# Mutating a nanobody against a Mesorhizobium Hpt domain protein

The target was an Hpt domain protein from Mesorhizobium.

Target sequence: MNDPFAPLRQRFLARCAAQLAELKAARHTVLFKGSNDSLIATAHSLAGAAGTFGFAEISVQASALETLLIEQPDDGAVHAALDGLIEQLEHTLK

Starting nanobody, numbered sequentially along its chain: QVQLQESGGGLVQPGGSLRLSCAASGFTVRDSYLSWVRQAPGEGREWVSSITKKTGITFYAKSVKGRFTIARDNVKNTLYLLMDSLKSDDTAVYYCAKRERTRSGFSDSWGQGTQVTVSS

Backbone model:
Amino acid sequence: MNDPFAPLRQRFLARCAAQLAELKAARHTVLFKGSNDSLIATAHSLAGAAGTFGFAEISVQASALETLLIEQPDDGAVHAALDGLIEQLEHTLK
Amino acid sequence: QVQLQESGGGLVQPGGSLRLSCAASGFTVRDSYLSWVRQAPGEGREWVSSITKKTGITFYAKSVKGRFTIARDNVKNTLYLLMDSLKSDDTAVYYCAKRERTRSGFSDSWGQGTQVTVSS
């Protein structure tokens, strides 16, 4: 049985592992004192790719994080959005 | 003038439900970043929930997720917090807050709060 998208899906999952580490590191950083541009880019990329490969919950949560960071960063809300996305990524990568 | 007025608090048994209201004037709830924050006696303020402007995406503290719902009514220009499955740890004064971007960061406007007491 051949799945022509399996190699692409595996590359996506490998990228998720790297992005998970980045998100965990961001969780420990005080976001209100610096630029969120890198985190916004990560959330944007993850939302698009996860949607493409059928990981709808990851895509929705990543998009929500991106929107929050662009509109009005709030430390509590950003931490909650990060925690939710981190948990979903950890479940997916198990 | 931005004004926020909370109401709907009260005494409730564990497992009970309440709906808090935050009547807004001087701005529209649809176009504002709005939050609920609570403060228990002798403790600092704890963020509870937020809703984004434009798309209305919602966020919750882990301690309330699945039990509380933030919502807005654009006709009444009012923010709500629907609280279900209340626990004694939810006892606090609840405030709604509007965060506004300024040249140097953010400025927050707060209401006067409404007391929620969950007592067995």
């Amino acid at each position: 049985m051949n799945d022509p998208f399996a190699p692409l899906r595996q590359r996506f999952l490998a990228r998720c592992a790297a992005q998970l580490a980045e998100l965990k590191a961001a969780r420990h950083t005080v976001l209100f004192k610096g630029s969120n541009d890198s985190l916004i880019a990560t959330a944007h990329s993850l939302a698009g790719a996860a949607g493409t490969f059928g990981f709808a919950e990851i895509s929705v949560q990543a998009s929500a994080l991106e929107t929050l960071l662009i509109e009005q960063p709030d430390d509590g809300a950003v931490h909650a959005a990060l925690d939710g996305l981190i948990e979903q990524l950890e479940h997916t990568l198990k | 003038q931005v004004q926020l007025q909370e109401s709907g608090g009260g005494l409730v048994q564990p497992g009970g439900s309440l709906r808090l209201s935050c009547a807004a004037s001087g701005f529209t709830v649809r176009d504002s970043y709005l939050s609920w924050v609570r403060q228990a006696p002798g403790e600092g303020r704890e963020w509870v929930s937020s809703i984004t402007k434009k798309t209305g995406i919602t966020f919750y503290a882990k301690s309330v997720k699945g039990r509380f719902t933030i919502a807005r009514d654009n006709v009444k220009n009012t923010l709500y917090l629907l609280m279900d499955s209340l626990k004694s740890d939810d006892t606090a004064v609840y405030y709604c807050a509007k965060r506004e971007r300024t040249r140097s960061g953010f400025s927050d406007s707060w209401g006067q709060g409404t007391q929620v007491t969950v007592s067995s």

All structures and outcomes described here were predicted computationally, and none has been tested by experiment.

## CDR2 position 59 and CDR3 position 100

The first step was F59M in CDR2 of the nanobody, where the phenylalanine lay against the target's helical residues A64, L68, A77 and A81. The mutation was predicted to be deleterious, and the starting sequence remained the working design. The variant could not be placed reliably on the target. Alanines and a leucine make a shallow nonpolar surface, which a flat, rigid ring probably covered better than a flexible methionine.

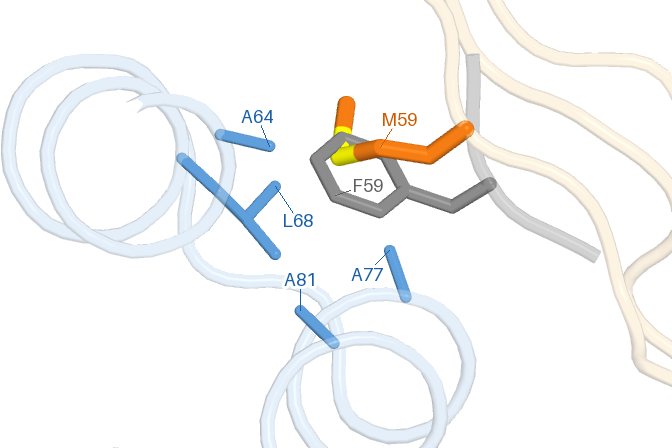
F59M beside target A64, L68, A77 and A81, with the old side chain in gray, the new one in orange and target residues in blue. The close-ups each come from a single predicted structure, whose polar contacts are dashed; only those that persist from model to model count as bonds in the text.

Next came E100F in CDR3, replacing a glutamate that only grazed target Q72. Predicted affinity was higher, and this became the working design. F100 itself made no consistent contact with the target. Nanobody Y33, however, exchanged its packing against target Q72 for E71 and P73 and added a hydrogen bond to the D74 backbone, while nanobody F59 lost touch with target A77. The benefit may have been indirect, through a change in loop shape or the removal of a negative charge near the target's acidic E71 and D74.

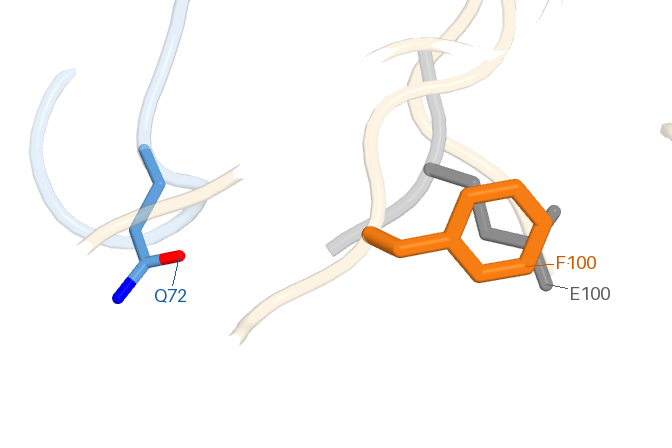
The E100F mutation, shown with target Q72.

## CDR2 and the target's helices

T52F/T55Y changed two CDR2 threonines, of which T52 rested on target T67 and E71 and T55 only brushed T67. The pair ranked far lower than the working design and was dropped. No dependable binding orientation emerged. An aromatic ring may have been too large for the space at position 52, but the two mutations were not tested separately.

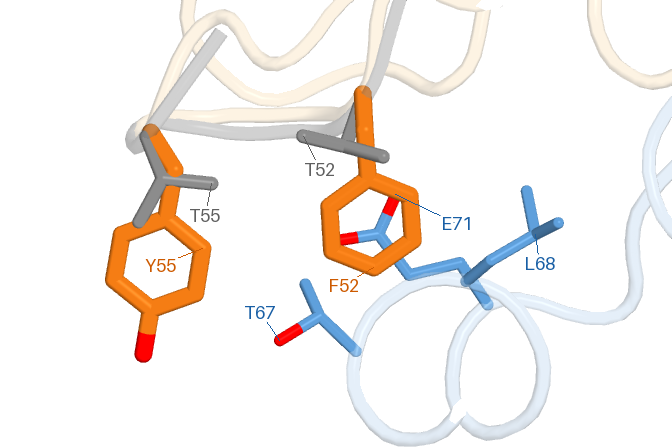
T52F/T55Y laid onto the earlier design's pose, with target T67, L68 and E71.

K53H replaced a CDR2 lysine that lay against target E71 and hydrogen-bonded to it through its own backbone. This was expected to reduce affinity sharply, so the lysine stayed. The modelled complex was too uncertain to read contacts from. Histidine offers the same backbone groups, which suggested that the side chain mattered: a flexible, positive lysine plausibly suited the glutamate better than a mostly neutral ring.

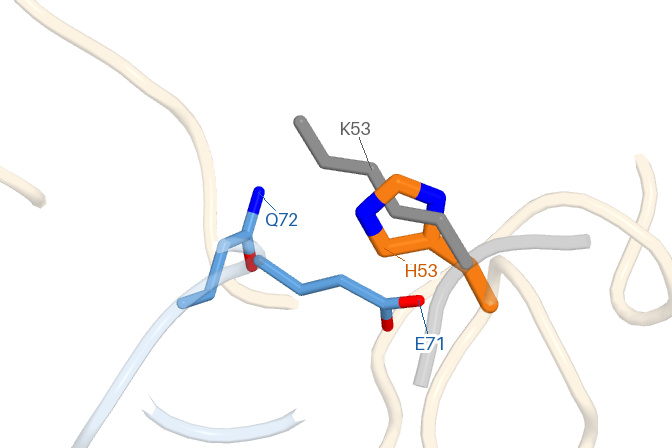
The K53H mutation near target E71 and Q72.

K53P/F106L altered the same lysine at target E71, together with a CDR3 phenylalanine in marginal contact with target Q72. Predicted affinity was much lower, and neither mutation was kept. The variant had no well-defined position on the target. Proline lacks an amide hydrogen and restricts the backbone, so it could have disturbed the way CDR2 met E71, although the leucine may also have contributed.

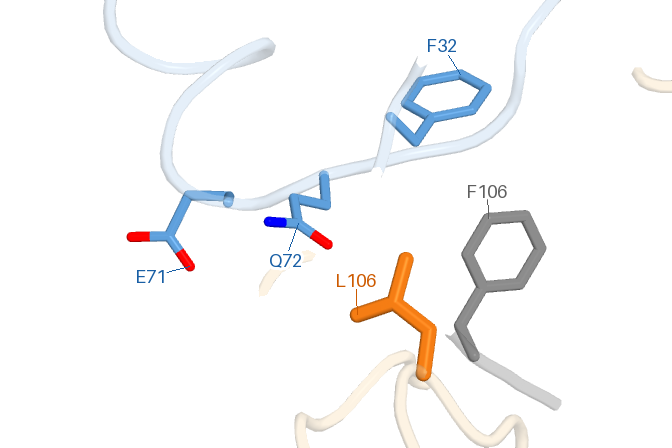
The F106L mutation, with target F32, E71 and Q72.

In S50R, a CDR2 serine that hydrogen-bonded to target D74 became arginine. The mutation was predicted to be strongly deleterious and was set aside, with no credible model of the complex. Arginine can pair well with aspartate, but it needs room to do so. Since the short serine already reached D74, a much longer side chain probably crowded the site.

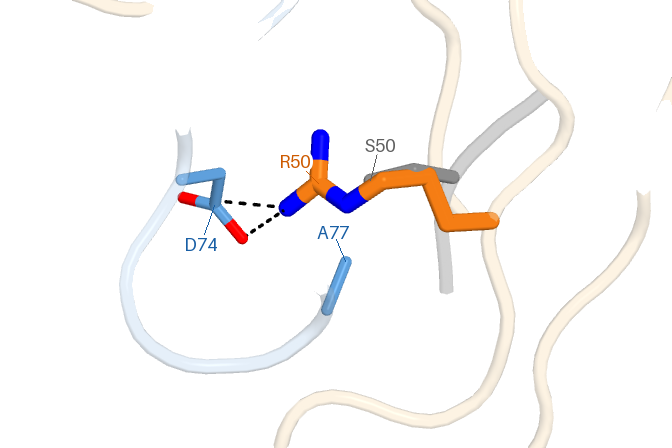
The S50R mutation beside target D74 and A77.

F59M was then tried in the design carrying E100F, where the ring contacted target A64, L68 and A81. It ranked far lower, and F59 was retained. As before, the methionine variant could not be positioned with any certainty. A loss in both backgrounds supported the idea that this patch needed the shape of the ring as well as its hydrophobicity.

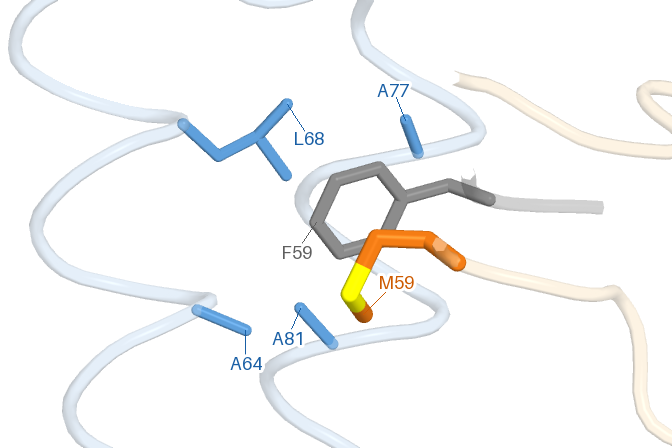
The F59M mutation, with target A64, L68, A77 and A81.

## The target's Q72–D74 loop and the helices beside it

Y33H changed a CDR1 tyrosine that nestled against target L68, E71, P73 and D74 and hydrogen-bonded to both the side chain and the backbone of D74. Predicted affinity was lower, so the tyrosine stayed. H33 kept a hydrogen bond to D74 and now touched Q72 and bonded to its backbone, but lacked the tyrosine's broad packing.

Elsewhere, nanobody W47 lost target D74 and nanobody T52 lost target T67 and E71, while nanobody F59, R99 and F106 gained contacts with target A77, Q72 and P73, respectively. The smaller ring apparently could not span helix and loop as tyrosine had.

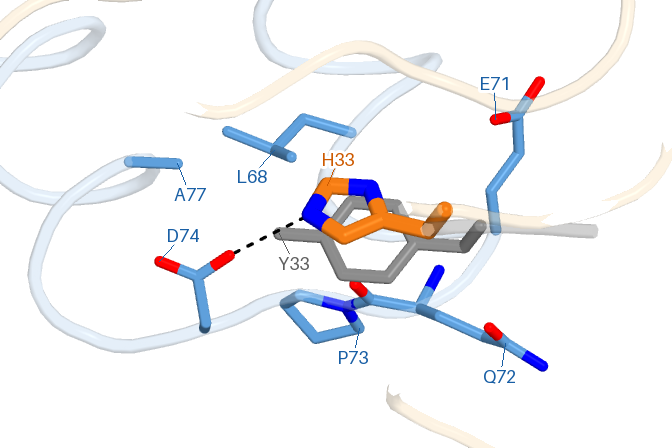
The Y33H mutation among target L68, E71, Q72, P73, D74 and A77.

R99K exchanged one positive residue for another in CDR3. The arginine had formed a salt bridge with target D74 and hydrogen bonds to the backbone of Q72 and P73. The lysine variant ranked lower and was not carried forward. K99 touched D74 without the salt bridge and bonded to Q72 through its own backbone. Nanobody Y33 slipped from target E71 and P73 to Q72 and lost its bond to the D74 backbone, while nanobody F106 picked up target P73. Charge alone seemed insufficient, probably because arginine's guanidinium group can donate hydrogen bonds across a wider span.

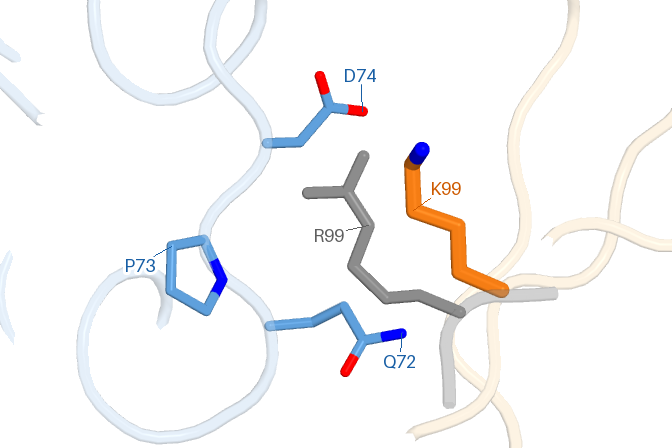
The R99K mutation facing target Q72, P73 and D74.

F59D/R99N involved both the ring on target A64, L68 and A81 and the arginine that held the Q72–D74 loop. The combination was expected to reduce affinity greatly and was discarded. It gave no trustworthy bound structure. Either change could have been responsible, since aspartate brought a charge to a nonpolar patch and asparagine had neither the reach nor the charge of arginine.

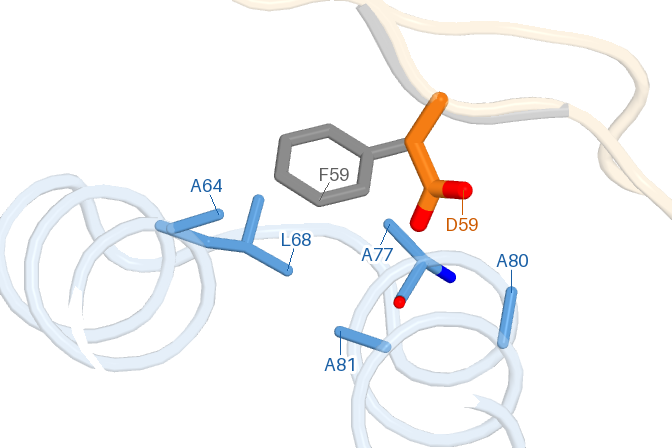
F59D laid onto the earlier design's pose, with target A64, L68, A77, A80 and A81.

R99Y, on its own, put an aromatic residue in place of the arginine bonded to target Q72, P73 and D74. The variant ranked far below the working design, which was kept, and its placement on the target was unresolved. Tyrosine offers neither a positive charge nor arginine's array of hydrogen-bond donors, which may be why it fared worse than lysine.

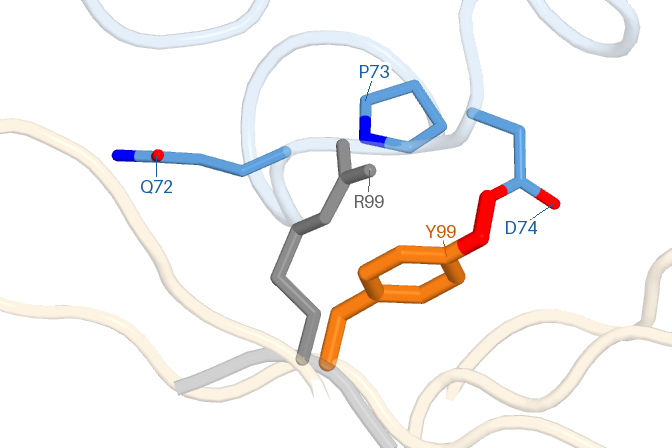
The R99Y mutation beside target Q72, P73 and D74.

Back in CDR2, K53I replaced the lysine that leaned on target E71 and bonded to it through the main chain. Much lower affinity was predicted, and K53 again remained. There was no reliable complex to inspect. Isoleucine is uncharged and branches close to the backbone, so this result, like the one for histidine, fitted a preference for a flexible, positive side chain beside E71.

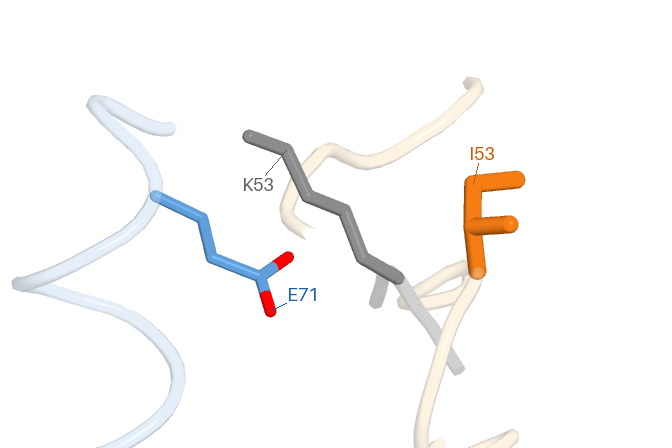
K53I laid onto the earlier design's pose, with target E71.

I57V/F59I made two hydrophobic CDR2 residues smaller. I57 had covered target A64 and T67, next to F59 on A64, L68 and A81. Together the mutations were predicted to be highly deleterious, and neither was adopted. The variant found no convincing fit. Target alanines project very little, so the shorter side chains may have failed to reach them, though the loss could not be assigned to either one.

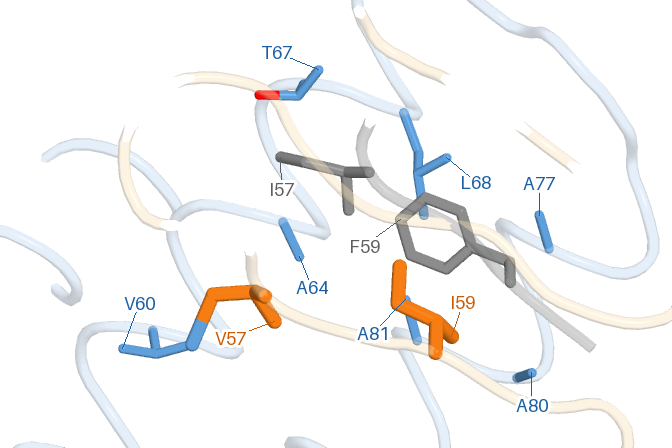
I57V/F59I with target V60, A64, T67, L68, A77, A80 and A81.

R99H/R101N removed two CDR3 arginines: R99, bonded to the target's Q72–D74 loop, and R101, which lay against Q72. Predicted affinity fell steeply, so both arginines stayed. How this variant would sit on the target was unclear. The single mutations at position 99 made histidine a plausible cause, but the effect of R101N was never isolated.

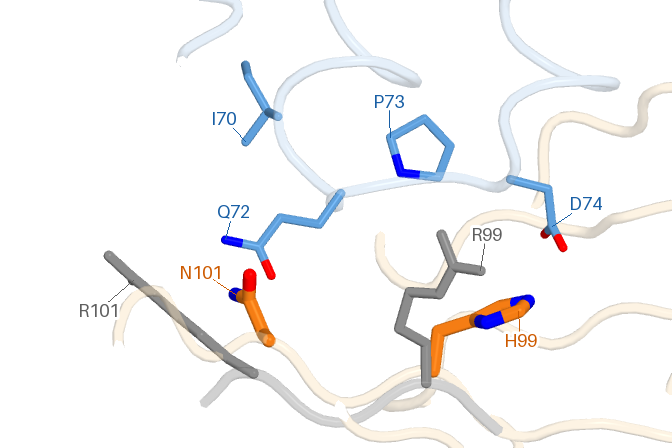
R99H/R101N laid onto the earlier design's pose, with target I70, Q72, P73 and D74.

## CDR2 and CDR3 near target T67 and Q72

T55N/F106H changed two residues at the rim, where T55 in CDR2 skimmed target T67 and F106 in CDR3 scarcely reached target Q72. The pair was expected to enhance affinity greatly, and it joined E100F in the working design. N55 had no persistent target contact, and H106 still only grazed Q72. The new interaction was a hydrogen bond from the backbone of nanobody K54 to target E71.

Asparagine is well suited to tight turns and may have helped CDR2 present that backbone, while histidine made a peripheral position more polar. Neither mutation was tested alone, and the contacts explained a gain this large only in part.

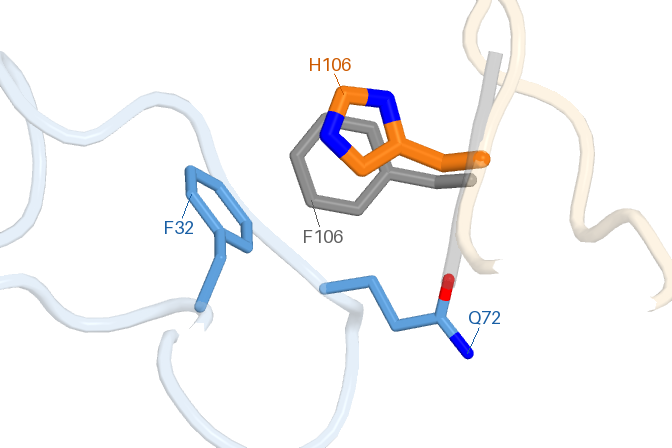
The F106H mutation, with target F32 and Q72.

T52R/H106D followed. In the working design, T52 was tucked against target T67, L68 and E71, and H106 lightly touched target Q72. This variant ranked far lower and was not kept. R52 touched T67 and formed a salt bridge with E71, D106 made no lasting contact, and the nanobody shifted on the target.

Nanobody Y33 gained a hydrogen bond to target E71 but lost those to D74. Nanobody K53 lost its backbone bond to E71, and F59 regained target A77. The new salt bridge seemed to come at the expense of the existing network, consistent with limited room at position 52, although an added aspartate near an acidic surface could also have hurt.

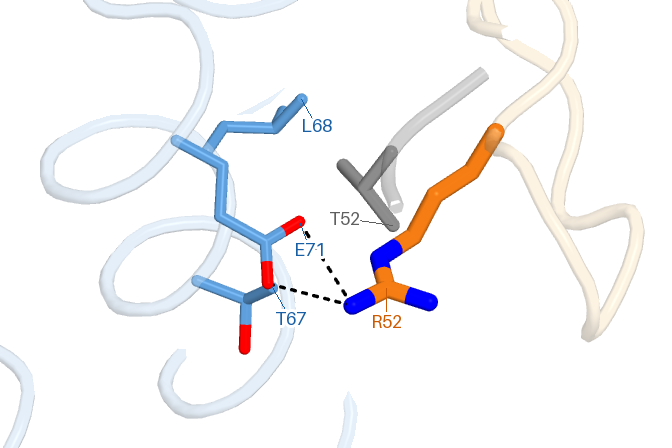
The T52R mutation beside target T67, L68 and E71.

## CDR1 at target D74

S35M replaced a CDR1 serine that hydrogen-bonded to target D74. The mutation was predicted to be about neutral, and the working design kept its serine. M35 rested against D74, nanobody W47 gained a hydrogen bond to that aspartate, and nanobody R99 traded its salt bridge for simple packing. Also in the nanobody, Y33 lost its bond to the D74 backbone, T52 lost target T67, and F59 gained target A77. The gains and losses apparently balanced, suggesting that the salt bridge was not the whole of R99's value.

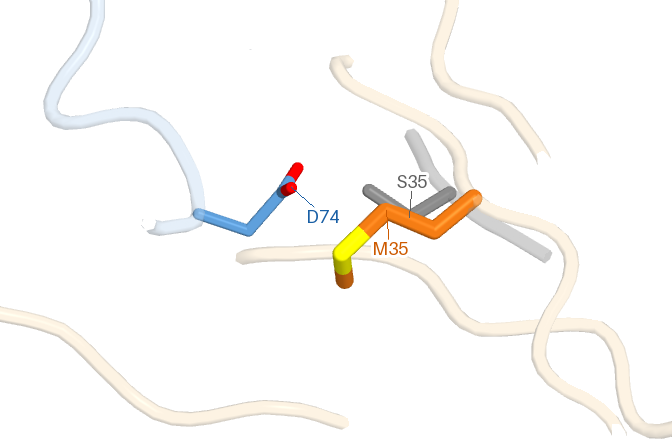
The S35M mutation next to target D74.

## The interface as a whole

The best design overall carried E100F/T55N/F106H. It ranked far higher than the starting nanobody, and its interface was predicted with confidence.

Final sequence: QVQLQESGGGLVQPGGSLRLSCAASGFTVRDSYLSWVRQAPGEGREWVSSITKKNGITFYAKSVKGRFTIARDNVKNTLYLLMDSLKSDDTAVYYCAKRFRTRSGHSDSWGQGTQVTVSS

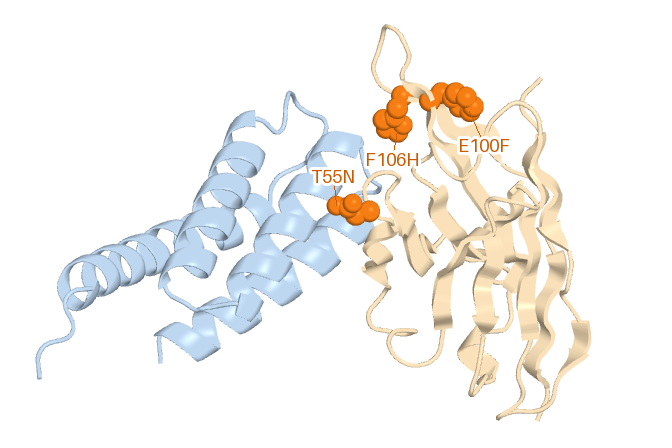
The whole final complex, with the target in pale blue, the nanobody in pale orange and the side chains that differ from the start as orange spheres.

On the target's helices, the predictions favored broad nonpolar cover: nanobody F59 on A64, L68 and A81, I57 on A64 and T67, and framework W47 on G76, A77 and A80. The evidence was strongest for phenylalanine at 59, since I57 was changed only in a pair and W47 never was.

At the target's Q72–D74 loop, they favored hydrogen-bond donors of suitable reach: tyrosine at nanobody position 33, arginine at 99 and a small serine at 50, with either serine or methionine tolerated at 35. At target E71, they favored a compact T52, a lysine at 53 and a CDR2 backbone able to hydrogen-bond through positions 53 and 54.

The changes to avoid, by these predictions, were bulk at 50 and probably 52, smaller or charged replacements for F59, and substitutes for Y33, K53 or R99, even conservative ones such as R99K. The predicted gains came from keeping that core intact and changing residues that hardly touched the target, with phenylalanine at 100 and the combination of asparagine at 55 and histidine at 106.